The surface this binder covers is a patch of strands, loops and short helical stretches on the carboxypeptidase regulatory-like domain-containing protein from Rubinisphaera. Every structure and binding outcome here is computed, and none is measured in an experiment.

The target: MACLATLLIAGCGSGDSGPDRYSVSGTVSRDGQPMSAGTIEFHSTTNVAGNAMAQIVDGKFSISSDMGPTAGSYQVRISSVTPQIAPSDPNEAMEAANEPPPKEEIAARFNSETELTAEVGPDKDNSFDFQVESSP

The starting design, an 80-residue minibinder: GIVALRPYKPGKIIIFFLNYPDDGDDDKEKRKSIRKSYKKSAKNLEKYLKKNGYSEKEIEDILSEFNIAVLEYMQQLEQQ

Co-folded model of the target and the binder:
Amino acid sequence: MACLATLLIAGCGSGDSGPDRYSVSGTVSRDGQPMSAGTIEFHSTTNVAGNAMAQIVDGKFSISSDMGPTAGSYQVRISSVTPQIAPSDPNEAMEAANEPPPKEEIAARFNSETELTAEVGPDKDNSFDFQVESSP
Amino acid sequence: GIVALRPYKPGKIIIFFLNYPDDGDDDKEKRKSIRKSYKKSAKNLEKYLKKNGYSEKEIEDILSEFNIAVLEYMQQLEQQ
């Protein structure tokens, strides 16, 4: 059954300055074809606050600089599952959480055990092209 | 606030809740407010997970999922 992690925080945090963020863009193919839909996630190996994500549409993705990653090294996860934002109504959110999750169709070496990487920096074009495969 | 559902383990979903001050109409200011609330929430979540015996790897994975869930919400604000 679903694990519940609940954290309610009101107010502002302290220490809010952050490093520059960069736009990123690129392509994703799945089994040799443009990946029609999915998500791409950049998971920082050094600073989780630098993470970024985008939807993949017709084999392409792009993230504007205000939402993009900070400079650094990233593990890249590619997912066939569309992102879910629960309804603001808590009862509807809990009902959605009780449904079985959609099955991930992308092979683990591009997802949960990703071997994909990206380097983001100010003097790079930050354009990435990934080829992934479906689970056997 | 934000309610987000993220996959955690096969057949399991983790639910994240985040409250933030919503006292601006500008999406850029709202995203800044969300980022500030996220920083504090992530520190508290890390402390909670350590207290409850999660491994360092599990904590890193959960925090990364929490961050992605918040990013997803901020992107969907731009699309509304």

Each trial makes mutations in the best binder so far, which we call the reference.

Trial 1 makes p.Ile15Met in strand 2 and p.Asn44Gln in helix 1. The starting design has no reliable placement on the target, so its contacts are unknown. Is this variant predicted to bind less or more avidly?

Prediction: About equally avidly. Placement stays uncertain, and neither mutation is kept.

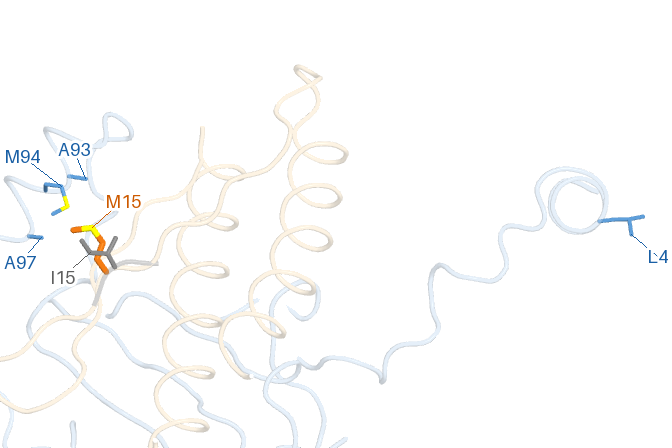
Binder p.Ile15Met, old side chain gray and new orange, with target Ala93, Met94 and Ala97 in blue. Only one of the repeated predictions is pictured each time, with dashes for its possible hydrogen bonds; the description keeps to bonds found in a majority of the models.

Trial 2 pairs p.Ile15Val with p.Ile68Lys in helix 2, again without known contacts. What outcome do you expect?

Prediction: Likely impaired relative to the reference. No trustworthy pose explains why, and both are dropped.

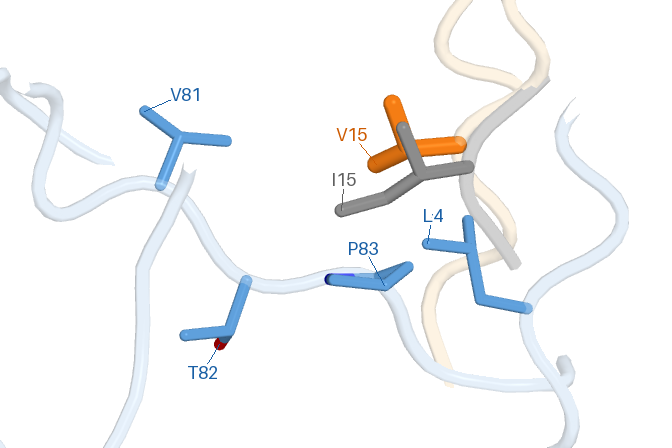
Binder p.Ile15Val, the old binder overlaid on the new pose, with target Val81, Thr82 and Pro83.

Trial 3 tries p.Lys36Arg in helix 1 and p.Gln79Glu in helix 2, whose partners are also unknown. Do they weaken predicted binding?

Prediction: No, it is about unchanged. The pose remains unresolved, and the starting design stays.

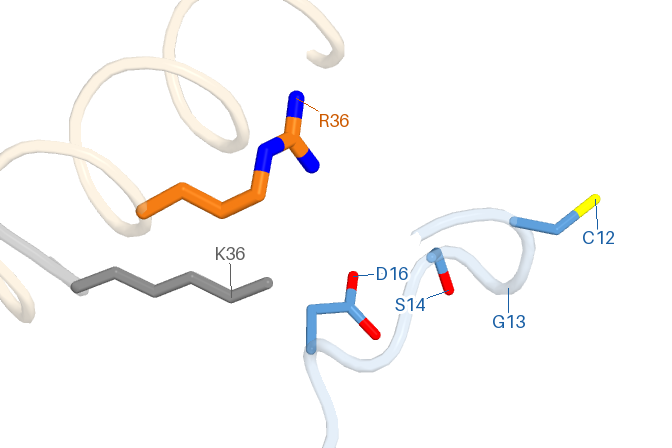
Binder p.Lys36Arg with target Cys12, Ser14 and Asp16.

Trial 4 makes p.Glu60Tyr in helix 2, replacing a glutamate with no assignable contacts. Would you predict less or more avid binding?

Prediction: Far more avid. The binder now docks convincingly. Tyr60 hydrogen-bonds to the backbone of target Ser44, Thr46, Asn47 and Val48 and rests against that stretch. A ring tipped with a hydroxyl plausibly anchors this loop by offering packing and polar bonding together. This becomes the reference.

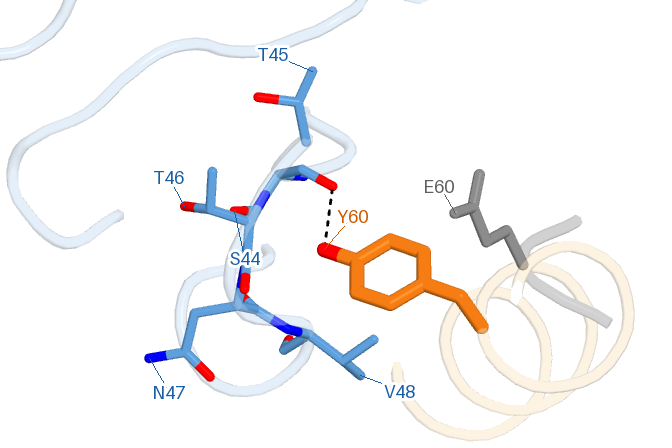
Binder p.Glu60Tyr with target Ser44 through Val48.

Trial 5 removes that hydroxyl with p.Tyr60Phe and adds p.Glu65Thr in helix 2, where the glutamate forms a salt bridge with target Arg77. What is the expected outcome?

Prediction: Likely impaired. Phe60 still lies against the loop but makes no hydrogen bonds, and Thr65 has no lasting partner. Either polar loss could be responsible, and neither mutation is kept.

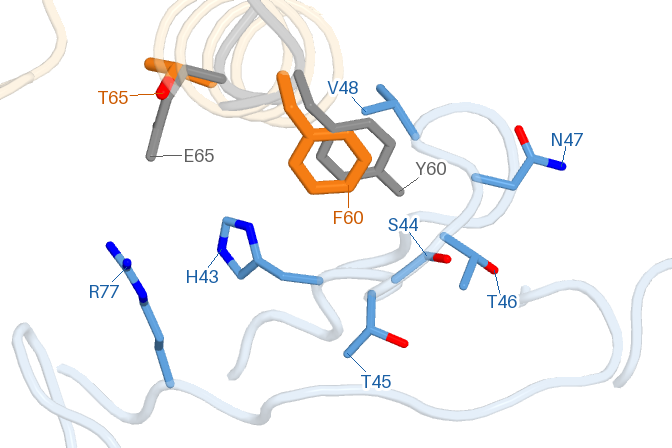
Binder p.Tyr60Phe and p.Glu65Thr with target His43 through Val48 and Arg77.

Trial 6 combines p.Arg6Lys in strand 1 with p.Glu72Phe in helix 2. Arg6 pairs with target Glu41 but sits near positive Arg77; Glu72 touches target Met53 and Pro83 near negative Glu41. Is modelled binding weaker?

Prediction: No, stronger. The pose shifts, Lys6 pairs its backbone with target Gln84, and Phe72 lies on target Met53 and Pro83. Relief of charge repulsion and better nonpolar packing may both help. Both mutations are carried forward.

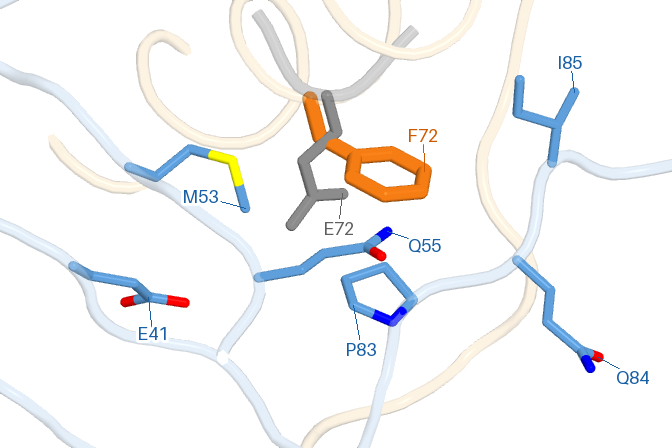
Binder p.Glu72Phe with target Glu41, Met53 and Pro83.

Trial 7 makes p.Tyr60Gln at the loop contact and p.Leu63Met in helix 2, where leucine grazes target Val48. Should the variant bind less or more avidly?

Prediction: Less avidly. Gln60 only brushes target Thr45, Met63 finds no stable contact, and the binder moves. Losing the tyrosine's packing and hydrogen bonds is the likelier cause. The reference stands.

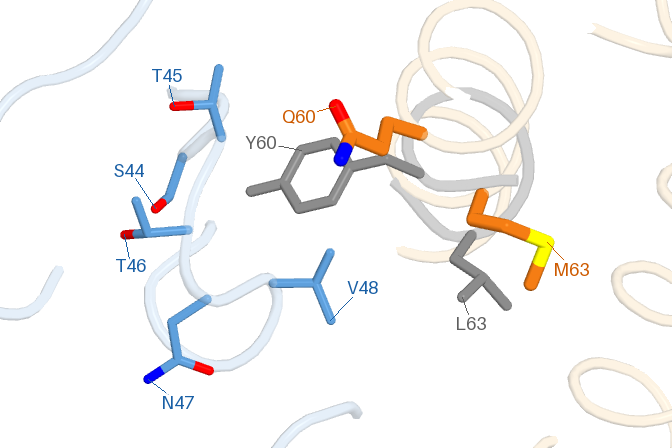
Binder p.Tyr60Gln and p.Leu63Met with target Ser44 through Val48.

Trial 8 brings p.Ile14Leu in strand 2, p.Asn52Gln in helix 1 and p.Leu71Gln in helix 2. Only Leu71 has regular target partners, Asn51 and Ala52. What outcome do you expect?

Prediction: Likely improved. Leu14 skims target Leu4 and Ala5, Gln52 remains uninvolved, and Gln71 lightly meets target Arg21, Asn51, Met53 and Met67. The benefit may be indirect, since a shifted pose brings binder Ser64 and Asn67 against target Val48. All three are kept, with no way to apportion credit.

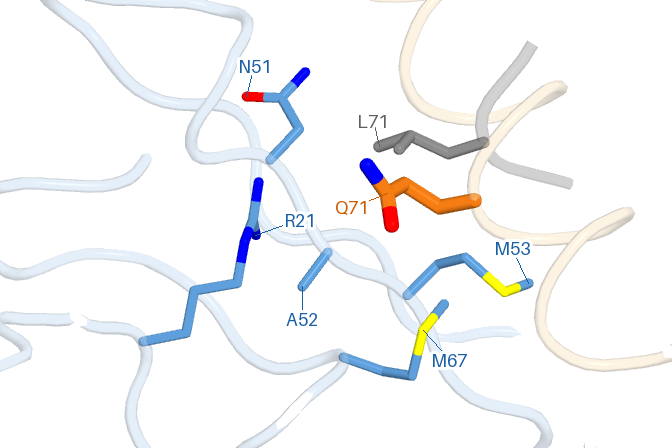
Binder p.Leu71Gln with target Arg21, Asn51, Ala52 and Met53.

Trial 9 makes p.Ile68Tyr, where isoleucine nestles among target Glu41, His43, Asn51 and Met53. Does this weaken predicted binding?

Prediction: Yes, greatly. Tyr68 adds hydrogen bonds to target His43 and Asn51, but binder Ser64 loses its bonds to that same asparagine. The larger ring probably crowds the site and disturbs its neighbour. Ile68 stays.

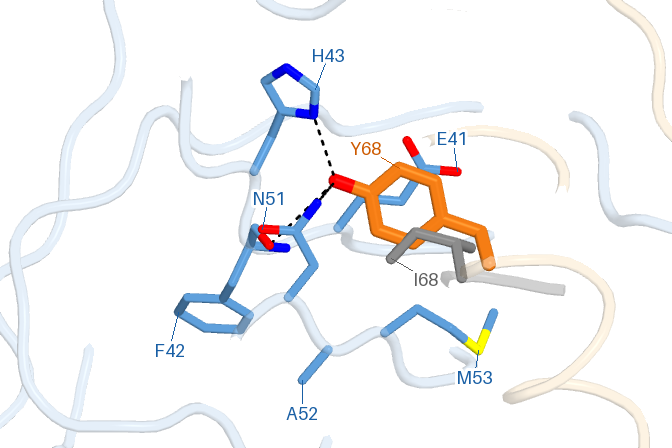
Binder p.Ile68Tyr with target Glu41, His43, Asn51 and Met53.

Trial 10 makes p.Asn67Leu in helix 2. The asparagine touches target Val48 and Asn51 and hydrogen-bonds to the valine's backbone. Would you predict less or more avid binding?

Prediction: Less avid. Leu67 contacts target Val48, Ala49 and Asn51, but its side chain cannot hydrogen-bond, a loss that packing apparently fails to repay. Asn67 stays.

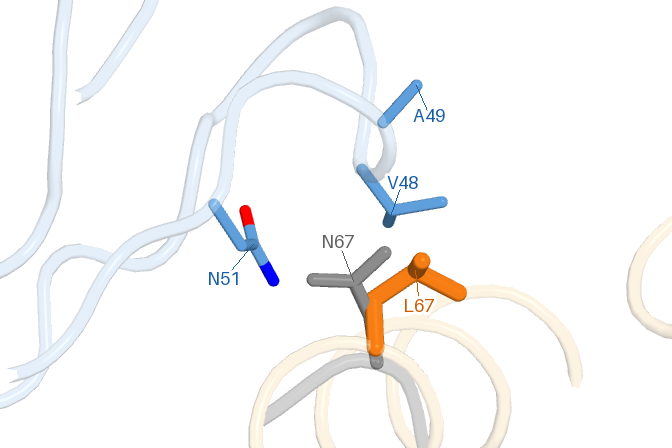
Binder p.Asn67Leu with target Val48, Ala49 and Asn51.

Trial 11 alters helix 2 with p.Leu63Ser, p.Phe72Trp and p.Glu78Asp. Leu63 grazes target Val48, Phe72 covers target Met53, Pro83 and Gln84, and Glu78 lies near like-charged target Asp66. What is the expected outcome?

Prediction: Likely comparable to the reference. In a shifted pose, Ser63 meets target Val48, Trp72 retains target Met53 and Pro83, and Asp78 sits clear. Similar packing may explain the tie, and none is kept.

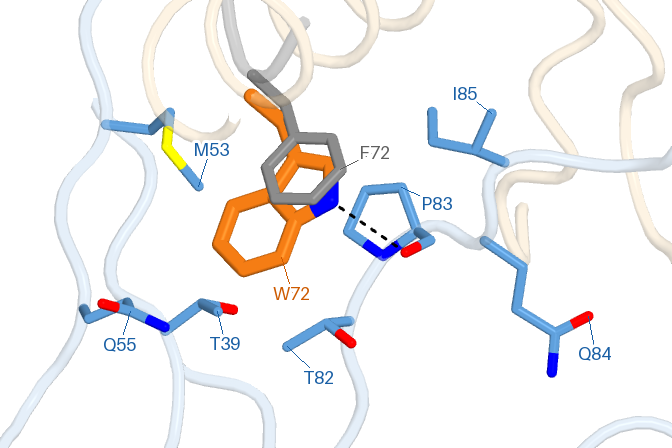
Binder p.Phe72Trp with target Met53, Pro83 and Gln84.

Trial 12 introduces charges through p.Ile68Glu and p.Gln71Arg. Ile68 sits in its site beside target Glu41, while Gln71's light contacts include target Arg21. Is modelled binding weaker?

Prediction: Yes, far weaker. The binder can no longer be placed reliably. Each new charge may be repelled by its like-charged target neighbour, though no dependable pose confirms this. Both are dropped.

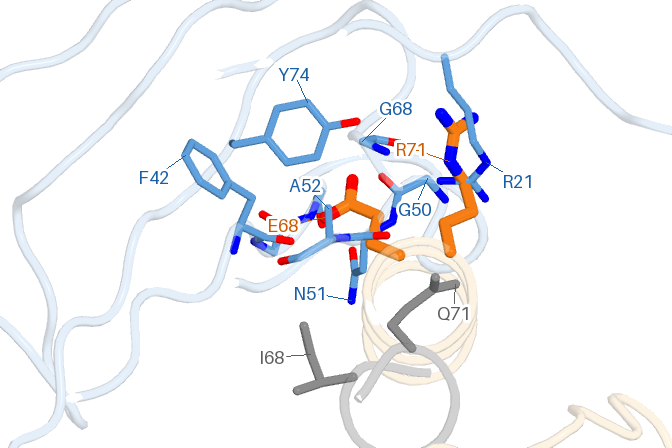
Binder p.Ile68Glu and p.Gln71Arg, overlaid on the earlier pose, with target Arg21, His43 and Asn51.

Trial 13 pairs p.Ile13Thr in strand 2 with p.Ser41Asp in helix 1. Ile13 rests on target Ala97 and Pro101, and Ser41 on target Ile9. Should this variant bind less or more avidly?

Prediction: More avidly. Thr13 merely skims target Pro101 and Asp41 has no persistent partner, so local contacts do not explain the gain. It may come from a shift that lets binder Gly1 hydrogen-bond to target Ser88 and binder Ile2 meet target Ile85. Both mutations join the reference.

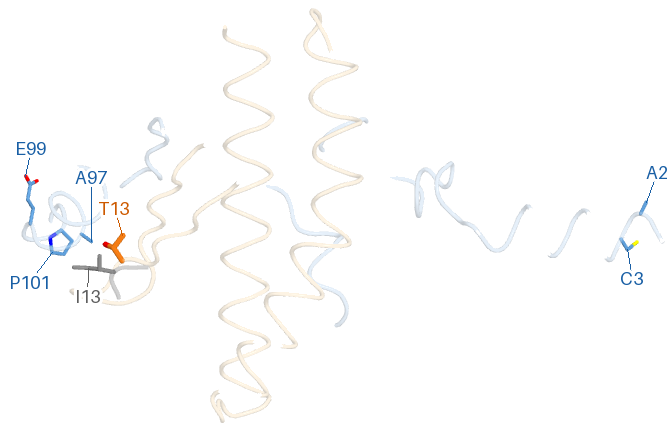
Binder p.Ile13Thr with target Ala97 and Pro101.

Trial 14 makes p.Ile68Phe, replacing the isoleucine amid target Glu41, His43, Asn51 and Met53. What outcome do you expect?

Prediction: Likely severely impaired. Phe68 keeps those neighbours and adds target Ala52, but the binder moves, losing hydrogen bonds from its Gly1 to target Ser88 and its Tyr60 to target Thr45. As with tyrosine, the ring seems too bulky. Ile68 stays.

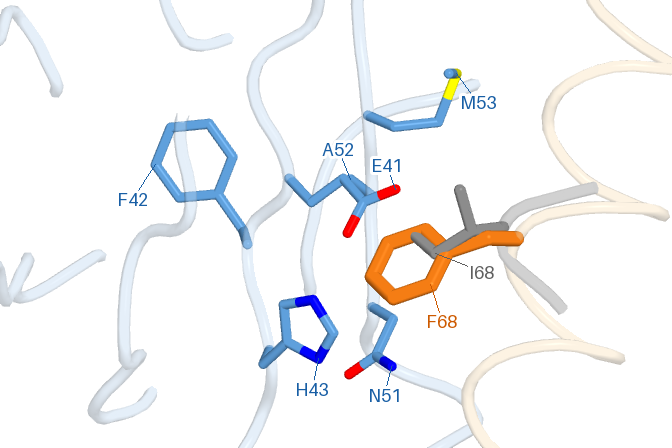
Binder p.Ile68Phe with target Glu41, His43, Asn51 and Met53.

Trial 15 makes p.Asp26Ser, at a loop position without regular target contact, and p.Gln76Lys in helix 2, where glutamine brushes target Gln55. Do they weaken predicted binding?

Prediction: No, it is essentially unchanged. Neither new residue engages the target consistently, suggesting that both positions are peripheral. The reference stands.

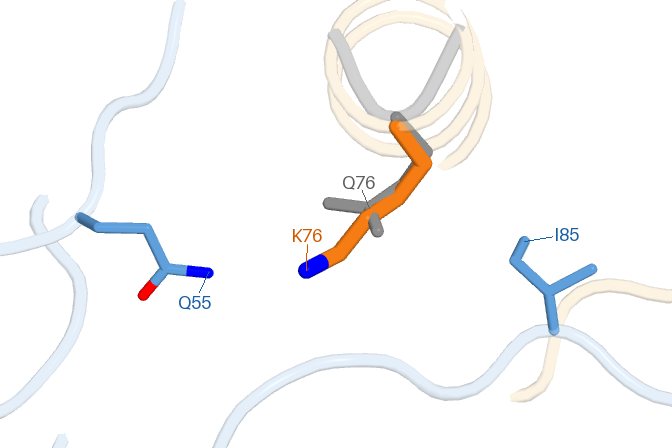
Binder p.Gln76Lys with target Gln55 and Ile85.

Trial 16 combines p.Arg31Tyr in helix 1 with p.Ser64Leu in helix 2. Arg31 has no settled partner, while Ser64 hydrogen-bonds to target His43 and Asn51 and touches Val48. Would you predict less or more avid binding?

Prediction: Far less avid. Tyr31 reaches target Asp66 and Met67, but Leu64 retains only target Val48. Losing the small serine's hydrogen bonds is a plausible cause, although the tyrosine may contribute. Neither is kept.

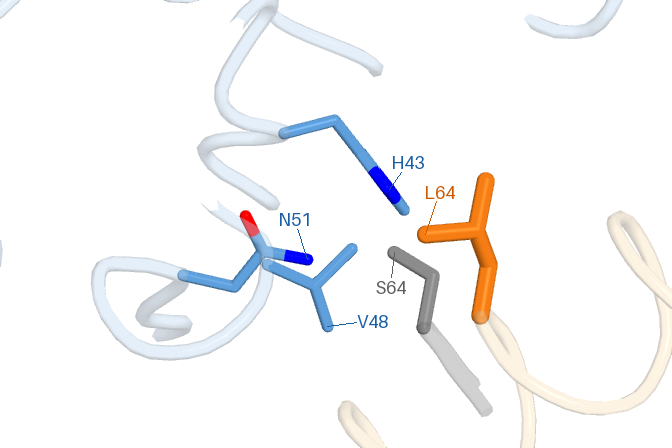
Binder p.Ser64Leu with target His43, Val48 and Asn51.

Trial 17 brings p.Leu5Thr in strand 1, p.Gly11Pro in a loop and p.Gln75Gly in helix 2. Leu5 pairs backbones with target Gln84, Gly11 has no lasting contact, and Gln75 hydrogen-bonds to the backbone of target Met53. What is the expected outcome?

Prediction: Likely greatly impaired. Thr5 and Pro11 hold no target partner, and Gly75 just grazes target Met67. Lost strand pairing, the missing glutamine bond or altered backbone flexibility could each matter. All are dropped.

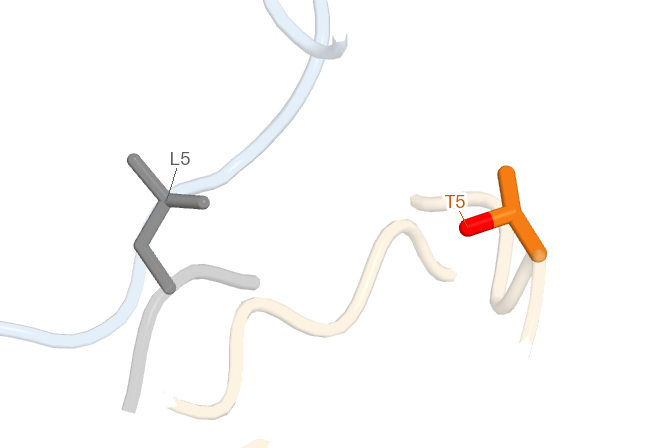
Binder p.Leu5Thr, the old binder overlaid on the new pose, with no target residue near enough to draw.

Trial 18 makes p.Phe17Ile in strand 2, p.Tyr38Leu in helix 1 and p.Phe72Ile. Phe17 rests on target Ala93, Tyr38 skims target Val48 and Ala49, and Phe72 covers target Met53, Pro83 and Ile85. Is modelled binding weaker?

Prediction: Yes, far weaker. Ile17 only brushes target Ser88, Leu38 disengages, and Ile72 misses target Ile85. The pose shifts, and binder Leu5 loses its backbone pairing. The smaller side chains may underfill the interface, though none can be singled out. The reference stands.

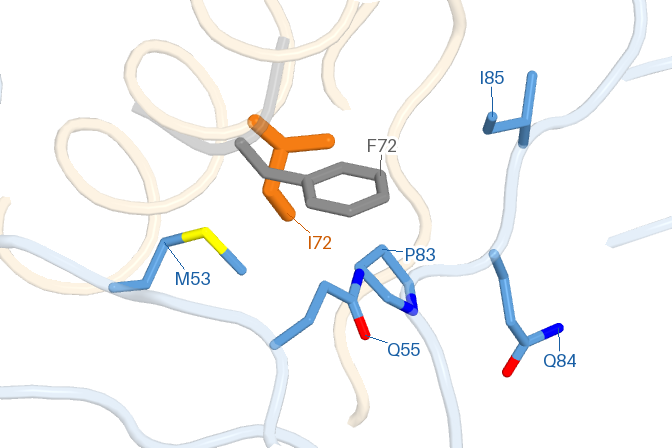
Binder p.Phe72Ile with target Met53, Pro83 and Ile85.

The best design comes from trial 13 and is predicted to bind far better than the start, with a confidently modelled interface. It carries p.Arg6Lys, p.Ile13Thr, p.Ile14Leu, p.Ser41Asp, p.Asn52Gln, p.Glu60Tyr, p.Leu71Gln and p.Glu72Phe.

Its sequence: GIVALKPYKPGKTLIFFLNYPDDGDDDKEKRKSIRKSYKKDAKNLEKYLKKQGYSEKEIYDILSEFNIAVQFYMQQLEQQ

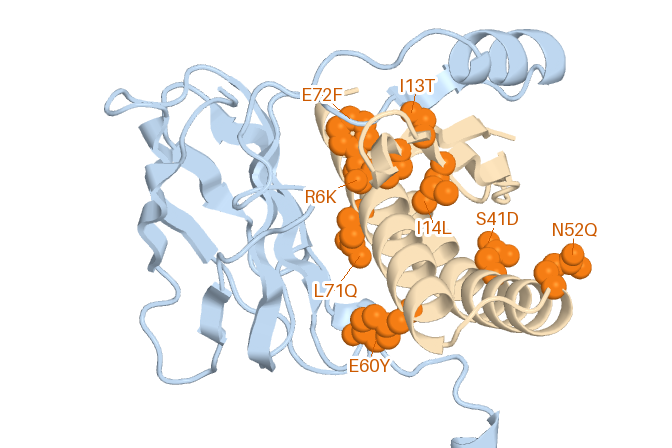
The final complex, target pale blue and binder pale orange, with side chains that differ from the start as orange spheres.

What, then, does this target want? Along binder helix 2, the predictions favor tyrosine at 60 to bond with the target backbone from Ser44 to Asn47, compact isoleucine at 68, and asparagine at 67 for the backbone of target Val48. Combined mutations suggest, less firmly, a small polar serine at 64 for target His43 and Asn51, glutamate at 65 for target Arg77, and an aromatic ring at 72 over target Met53 and Pro83.

The predictions also favor keeping the backbones of binder Gly1, Val3 and Leu5 paired with target Ser88, Ala86 and Gln84. They argue against rings at 68, probably against charge there too, and against trading the hydrogen bonds at 60, 64 and 67 for nonpolar contact alone.